A tyrosine set in one of the target's helices was the landmark of this site, an aromatic ring on a largely helical surface rich in glutamates. The target was the histidine biosynthesis bifunctional protein HisIE, and the binder was a nanobody (VHH) of 123 residues. All structures and binding effects described here were predicted by a model, and experiments might show something different.

Target sequence: MDDSEIAYDERGLVPCVIQDWRSGEVLTLAYMNAQSLAATRRTGELHLWSRSRSELWRKGATSGNTQAVRAIRADCDGDSLLALVEPAGPACHTGERTCFYRGEIEPPAPHEALPALERTIAARARTAAAGSYTAQLLADPRLAGEKVREEAEEVTRAAREETDERVAEEAADVLYHLAVLLRGRGLALADAAEVLSGRRRGEGVVSEPRTDEDSLGHHD

Starting nanobody sequence: EVQLVESGGGLVQPGRSLTLSCAASGFSLSTDAVGWYRQAPGKQRELVAAIVGDLIKYADSVKGRFTISRDNAKNSIYLQMNSLRPEDTALYYCAKLGPPINDDFFLVDAKYWGQGTQVTVSS

Folding the sequences together gives this model.
Amino acid sequence: MDDSEIAYDERGLVPCVIQDWRSGEVLTLAYMNAQSLAATRRTGELHLWSRSRSELWRKGATSGNTQAVRAIRADCDGDSLLALVEPAGPACHTGERTCFYRGEIEPPAPHEALPALERTIAARARTAAAGSYTAQLLADPRLAGEKVREEAEEVTRAAREETDERVAEEAADVLYHLAVLLRGRGLALADAAEVLSGRRRGEGVVSEPRTDEDSLGHHD
Amino acid sequence: EVQLVESGGGLVQPGRSLTLSCAASGFSLSTDAVGWYRQAPGKQRELVAAIVGDLIKYADSVKGRFTISRDNAKNSIYLQMNSLRPEDTALYYCAKLGPPINDDFFLVDAKYWGQGTQVTVSS
């Protein structure tokens, strides 16, 4: 992104939406100027401009909850930015996951379900709460695998014989058990999403030769 | 195929006890969430008790009076109902539940139901 494309306001500022690179959750909105953008590009860590203090501010400098920048995008006319980040901890100064925890938070949006599920599974892995279903599955990877297969079979049966609602319920159970299975390997659903994302990057360009473990070499 | 067959219902006087049984097939009780629901005439079906592993939950209206248990060898679940009251009169269903992700059975939809067994508490 070329900085000449950014339409700073009369105070030299541009609003920046800050979004989690892996989960897609919107974390907060803040402001940047040319100085904070340059510092962000140079360091790879999110830098902002404090309107109230009129100063450069590295996100997480005091708390340790820094935000590594994976991408910065501009909107269609360049008067706002989107920073995709990997947060080291809670994004809000109040300690909350995001700054958007007030107002109409119920029911949660569907896109919030998988990130929240992953956090619940991770918490169960740390505490090993007695009697927790998730903790039971985490303690027995073979059982988790059996449940993934069972729920996948139920999805296919439901798709042939049952309502849309029943199909969605069984699919949700597949996603849950798969997330637990992945956690047992230190992985998350976002790791599978990264594989899918990598496949899409090749759609508009000439395919690159694959050279790993292929002892036959490239044929193309 | 998942099947659930309830039994043990009947007519009983207030203050008496009754044990309901549910024979399950097509899934393992040791690893799945199961529960008892009831539906009184003109009312919505409500969760009475649920169990998965060591996690057990009861509706407030039955705490201290009802006990859910299971026998994995017989693949059966039970509801011991003590100190029965007329307001416990209902059709009682055994159900297989979805995973209790947050350990809250009241937010989990039942996936499969039995046909129900009638409990009538009347003087």
């Amino acid at each position: 992104m070329d900085d000449s494309e950014i339409a700073y306001d009369e105070r030299g500022l541009v609003p920046c939406v800050i979004q989690d690179w892996r989960s897609g959750e919107v974390l907060t909105l803040a402001y940047m100027n040319a100085q904070s953008l340059a510092a962000t590009r140079r360091t790879g860590e999110l830098h902002l401009w404090s309107r109230s203090r009129s100063e450069l501010w590295r996100k997480g400098a005091t708390s340790g909850n820094t935000q590594a920048v994976r991408a910065i995008r501009a909107d269609c006319d360049g008067d706002s930015l989107l920073a995709l980040v990997e947060p080291a901890g809670p994004a809000c100064h109040t300690g909350e996951r995001t700054c958007f925890y007030r107002g109409e938070i119920e029911p949660p949006a569907p896109h919030e379900a998988l990130p929240a599920l992953e956090r619940t599974i991770a918490a169960r892995a740390r505490t090993a709460a007695a009697g927790s279903y998730t903790a039971q599955l985490l303690a027995d990877p073979r059982l988790a695998g059996e449940k993934v297969r069972e729920e996948a079979e139920e999805v296919t049966r439901a798709a042939r014989e049952e309502t849309d609602e029943r199909v969605a319920e069984e699919a949700a159970d597949v996603l849950y058990h798969l997330a637990v299975l992945l956690r047992g390997r230190g992985l998350a659903l976002a790791d599978a999403a990264e594989v899918l994302s990598g496949r899409r990057r090749g759609e508009g360009v000439v395919s690159e030769p694959r050279t790993d473990e292929d002892s036959l070499g490239h044929h193309d | 195929e998942v099947q659930l067959v309830e039994s043990g219902g009947g007519l009983v006087q207030p203050g008496r006890s009754l044990t309901l049984s549910c024979a399950a097939s097509g899934f393992s009780l040791s690893t799945d969430a199961v529960g008892w629901y009831r539906q009184a005439p003109g009312k919505q079906r409500e969760l009475v008790a649920a169990i998965v592993g060591d996690l057990i939950k009861y509706a407030d209206s039955v705490k201290g009076r009802f006990t859910i248990s299971r026998d994995n060898a017989k693949n059966s679940i039970y509801l011991q109902m003590n100190s029965l009251r007329p307001e416990d009169t209902a059709l009682y269903y055994c159900a297989k539940l979805g995973p209790p992700i947050n350990d809250d059975f009241f937010l989990v939809d039942a996936k499969y139901w039995g046909q129900g067994t009638q409990v009538t508490v009347s003087s």

Residues are numbered sequentially along each chain, without an antibody numbering scheme. In the starting complex that tyrosine, Y133, lay against the binder's V52, P99 and P100. Next along CDR3, I101 rested on target L117 and Y176, and D103 formed a salt bridge with target R124. Binder K96 paired with target E150, and binder K111 with target E151, E170 and D173.

## Step 1: P100R in CDR3

P100R put an arginine in place of a binder proline that sat against target Y133. The predicted verdict on this variant was strongly detrimental, and the parent sequence stayed as it was.

The variant could not be placed on the target with confidence, so there were no arginine contacts to interpret. Proline restricts the backbone and offers a compact, nonpolar ring, and a long, flexible, charged residue probably sacrificed both advantages.

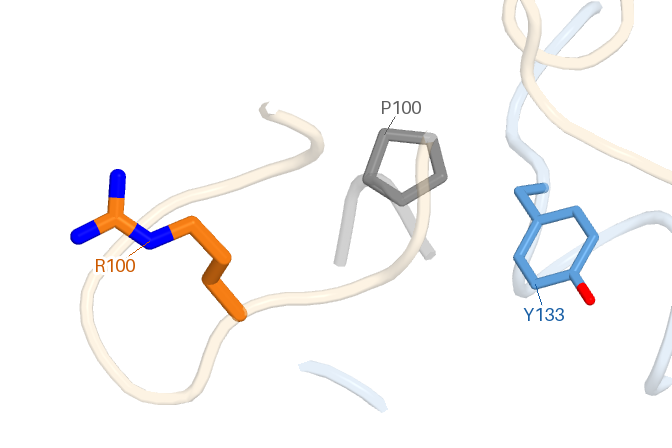
P100R laid onto the earlier design's pose beside target Y133, with the old side chain in gray, the new one in orange and the target residue in blue. Throughout, dashed lines are the polar contacts of just the one model drawn; the discussion ignores those that don't recur across predictions.

## Step 2: D32N in CDR1

Binder D32 formed a salt bridge with target K147 and also lay near the like charge of target E150. After D32N, predicted affinity for the target improved, and the variant became the parent sequence.

N32 hydrogen-bonded to both K147 and E150, while elsewhere binder K111 gained packing against target E170. An amide is about the size of a carboxylate, but it is neutral and can donate as well as accept hydrogen bonds. Relief of the repulsion from E150 likely outweighed the loss of the salt bridge.

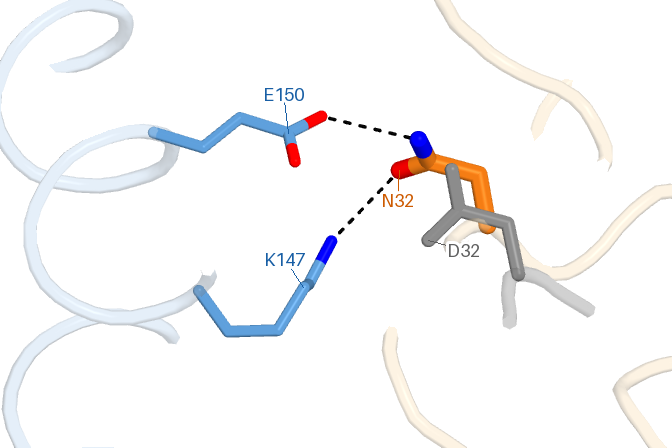
D32N with target K147 and E150.

## Step 3: Y112N in CDR3

In the new parent sequence, binder Y112 hydrogen-bonded to target R157, E162 and R166 and leaned against R166. Introducing Y112N kept the predicted affinity about where it was, and the substitution was not carried forward.

The shorter asparagine made no persistent contact with the target. The tyrosine's interactions may have been worth little on balance, as often happens when water competes for the same charged partners.

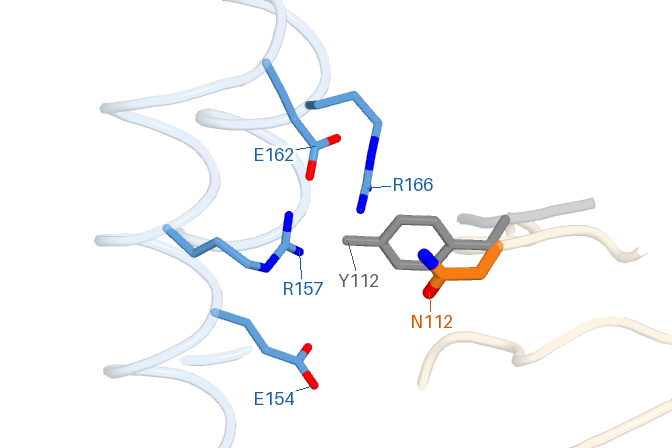
Y112N with target E154, R157, E162 and R166.

## Step 4: V52I in CDR2

V52I added one carbon to a binder side chain that rested on target Y133. The substitution essentially left modelled binding as it was, so valine stayed.

I52 still lay against Y133, and binder L55 picked up contacts with target S132 and Y133. The position apparently had room for either branched hydrophobic residue, but the added packing brought no evident benefit.

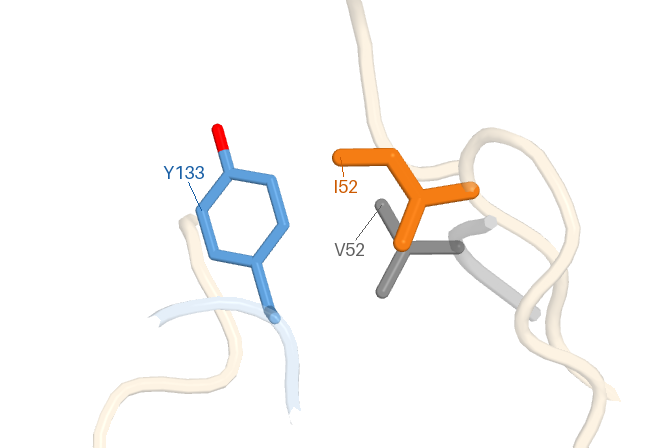
V52I beside target Y133.

## Step 5: Y112I in CDR3

Y112I offered a hydrophobic replacement for the binder tyrosine that reached target R157, E162 and R166. Relative to the parent sequence, computed affinity was neither raised nor lowered to any clear degree, and tyrosine was retained.

Like asparagine, isoleucine found no lasting partner on the target. With a polar and a nonpolar replacement both tolerated, Y112 seemed to contribute less than its hydrogen bonds suggested.

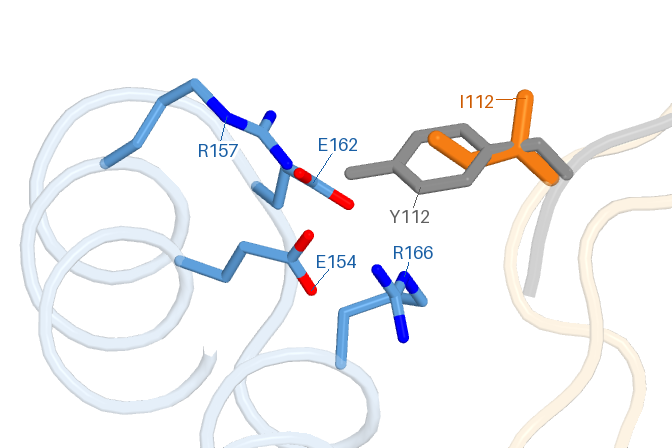
Y112I with target E154, R157, E162 and R166.

## Step 6: D54T in CDR2

D54T exchanged a binder aspartate that only grazed target Q136 for a threonine. The prediction judged the variant beneficial, and T54 joined N32 in the parent sequence.

T54 hydrogen-bonded to Q136 through both its backbone and its side chain. A small, neutral hydroxyl residue is a good match for a glutamine amide, and turning a marginal contact into a defined one plausibly accounted for the gain. Removing a negative charge from a binder facing an acidic target may also have helped.

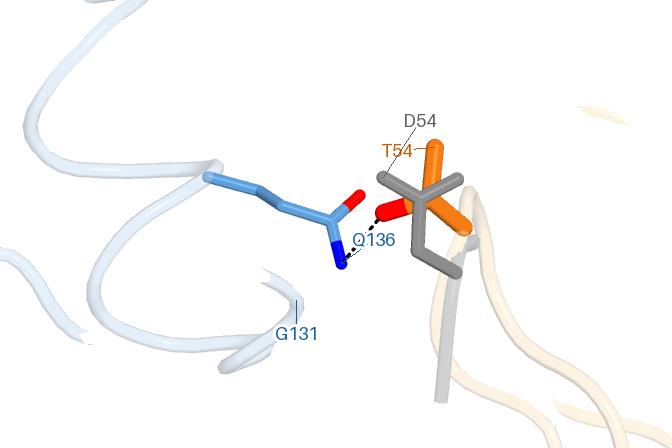
D54T with target G131 and Q136.

## Step 7: G53K in CDR2

The neighbouring binder residue, G53, made only a glancing contact with target Q136. Predicted affinity after G53K was essentially unchanged, and the parent sequence kept its glycine.

K53 lay across target Y133, Q136 and L143, and binder T31 gained packing on L143. However, T31 lost its hydrogen bond to target E150, and binder K96 lost a salt bridge it had been making with target E154. The new packing and the lost polar contacts may have roughly cancelled.

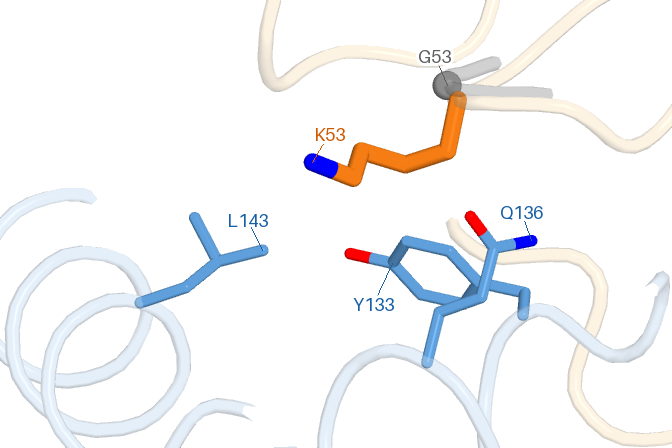
G53K with target Y133, Q136 and L143.

## Step 8: N102H in CDR3

Binder N102 just brushed target T120 and R124. Introducing N102H left the expected affinity much the same, and the substitution was set aside.

The histidine ring settled against T120. That modest contact with a small residue was probably too little to matter next to those already made by the flanking binder residues, I101 and D103.

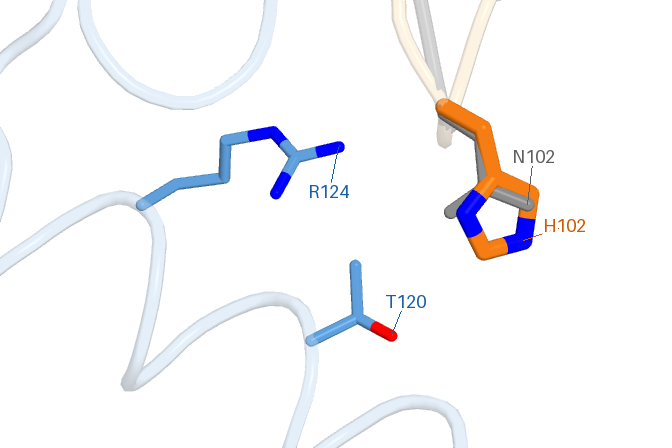
N102H with target T120 and R124.

## Step 9: K57Q in CDR2

K57Q removed the positive charge from a binder residue that had no consistent contact with the target. Its effect was to boost predicted binding, and Q57 was carried forward with N32 and T54.

The glutamine made no consistent contact either, so the interface contacts did not explain the gain. An indirect effect on the conformation or local electrostatics of CDR2 was possible, but remained conjecture.

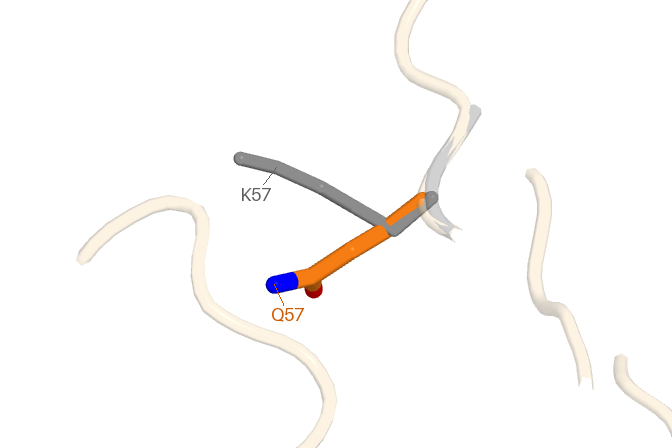
K57Q, with no target residue close enough to be drawn.

## Step 10: G53K alongside Q57

G53K came up again, now in a parent sequence carrying Q57, where the glycine still only skimmed target Q136. Against that background, modelled affinity neither rose nor fell appreciably, and glycine remained.

K53 again packed against target Y133, Q136 and L143. Binder T31 again lost its hydrogen bond to target E150, and this time binder T54 lost its backbone hydrogen bond to Q136. In both backgrounds, the lysine appeared to make its contacts at the expense of existing ones.

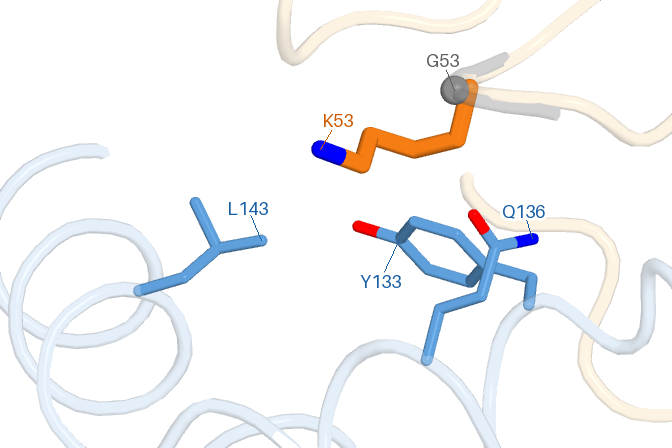
G53K in the Q57 background, with target Y133, Q136 and L143.

## Step 11: P99F in CDR3

P99F placed a phenylalanine where the binder's proline nestled among target Y133, D173, Y176 and H177. The computed verdict was that the change was inconsequential, and it was not kept.

F99 retained all of those partners and also reached target K147 and E151, while binder T54 gained packing on target Q136. Proline itself thus seemed dispensable at this position. The larger ring's additional partners were charged residues, which may have offered little reward for more hydrophobic surface.

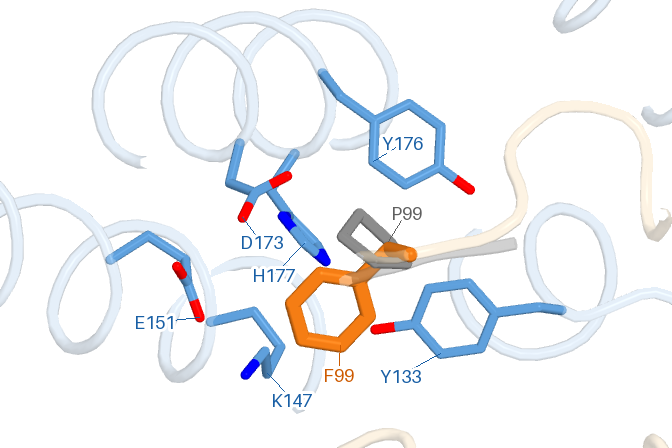
P99F with target Y133, K147, E151, D173, Y176 and H177.

## Step 12: L29V in CDR1

L29V shortened a binder leucine that had no stable contact with the target. Afterwards, predicted affinity was about the same, and leucine stayed in the parent sequence.

V29 did not engage the target either, although nearby binder T31 lost its hydrogen bond to target E150. The smaller residue may have shifted CDR1 a little, and the outcome suggested that this hydrogen bond was not critical on its own.

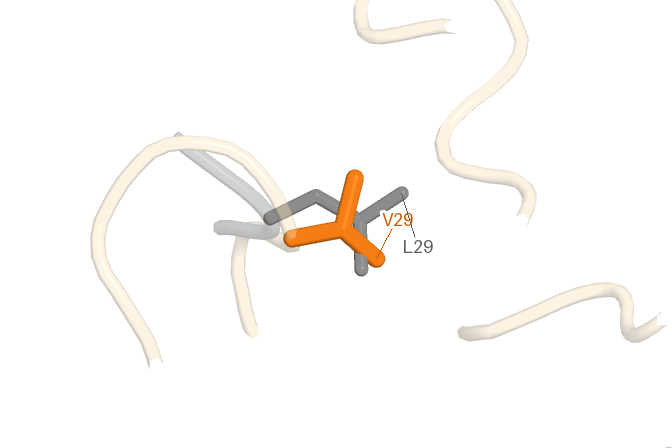
L29V, with no target residue near enough to be shown.

## Step 13: N102Y in CDR3

N102Y brought a large aromatic residue to the binder position that lightly touched target T120 and R124. Introducing it held the modelled affinity near that of the parent sequence, which kept its asparagine.

Y102 rested on T120, just as histidine had. Two different rings had given the same contact and the same outcome, implying that this spot accepted bulk without rewarding it.

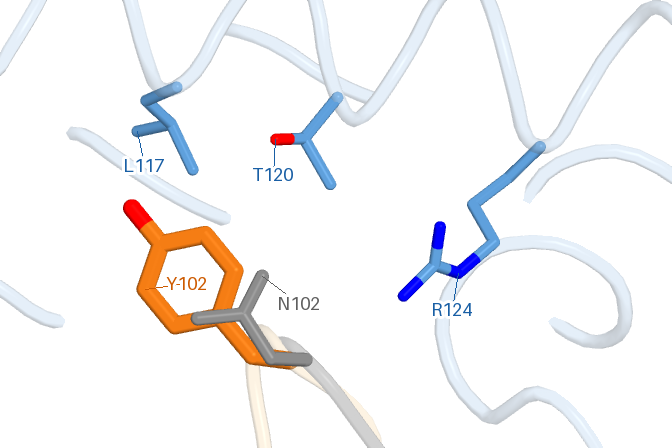
N102Y with target L117, T120 and R124.

## Step 14: P100I in CDR3

P100I swapped the binder proline lying on target Y133 for a branched hydrophobic residue. The substitution sharply reduced predicted binding and was not carried forward.

I100 scarcely reached Y133. Elsewhere, binder K96 gained a salt bridge with target E150, and binder Y112 lost its hydrogen bond to target E162. Because isoleucine and arginine both fared so poorly, charge alone could not explain the sensitivity of this position. More likely, proline held the loop in a shape that fitted against Y133.

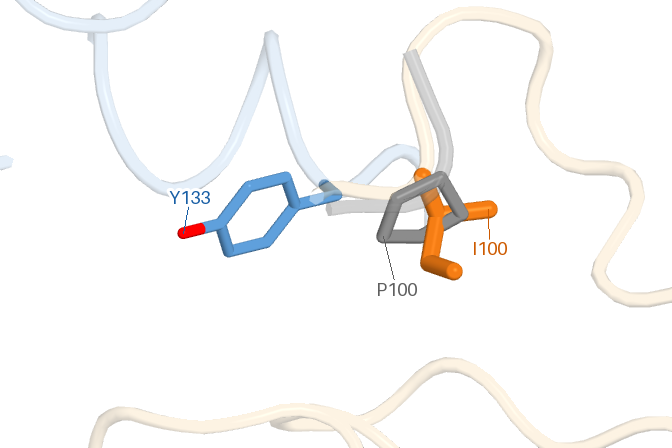
P100I beside target Y133.

## The final design

The best design carried D32N, D54T and K57Q. Its predicted binding ranked far above that of the starting sequence, although confidence in the modelled interface was only moderate.

Final nanobody sequence: EVQLVESGGGLVQPGRSLTLSCAASGFSLSTNAVGWYRQAPGKQRELVAAIVGTLIQYADSVKGRFTISRDNAKNSIYLQMNSLRPEDTALYYCAKLGPPINDDFFLVDAKYWGQGTQVTVSS

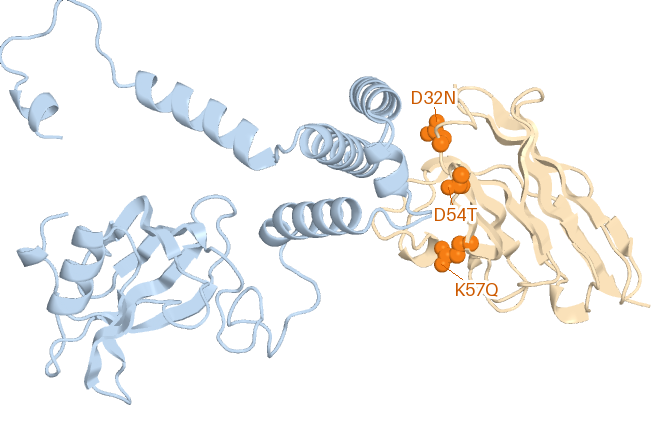
The whole final complex, with the target in pale blue, the binder in pale orange and the side chains changed by D32N, D54T and K57Q as orange spheres.

## What this target wants from a binder

The predictions favored nonpolar packing around target Y133 and Y176, supplied by binder positions 52 and 99 to 101. Position 100 needed its proline, at least against the two alternatives tried, whereas 99 accepted phenylalanine and 52 accepted isoleucine. Binder I101 on target L117 and Y176, D103 paired with target R124, and K111 among target E151, E170 and D173 were all present in both the starting and final designs, though no substitution tested their importance.

Around that core, the predictions favored neutral polar side chains on the binder: an asparagine at 32 to bridge the opposite charges of target K147 and E150, a threonine at 54 to hydrogen-bond with target Q136, and, for reasons the contacts did not reveal, a glutamine at 57. Extra bulk at binder positions 52, 53, 99 and 102 added contacts without improving predicted binding, and positions 29 and 112 tolerated smaller residues. The things to avoid were an acidic side chain next to target E150 and, above all, the loss of the binder's P100.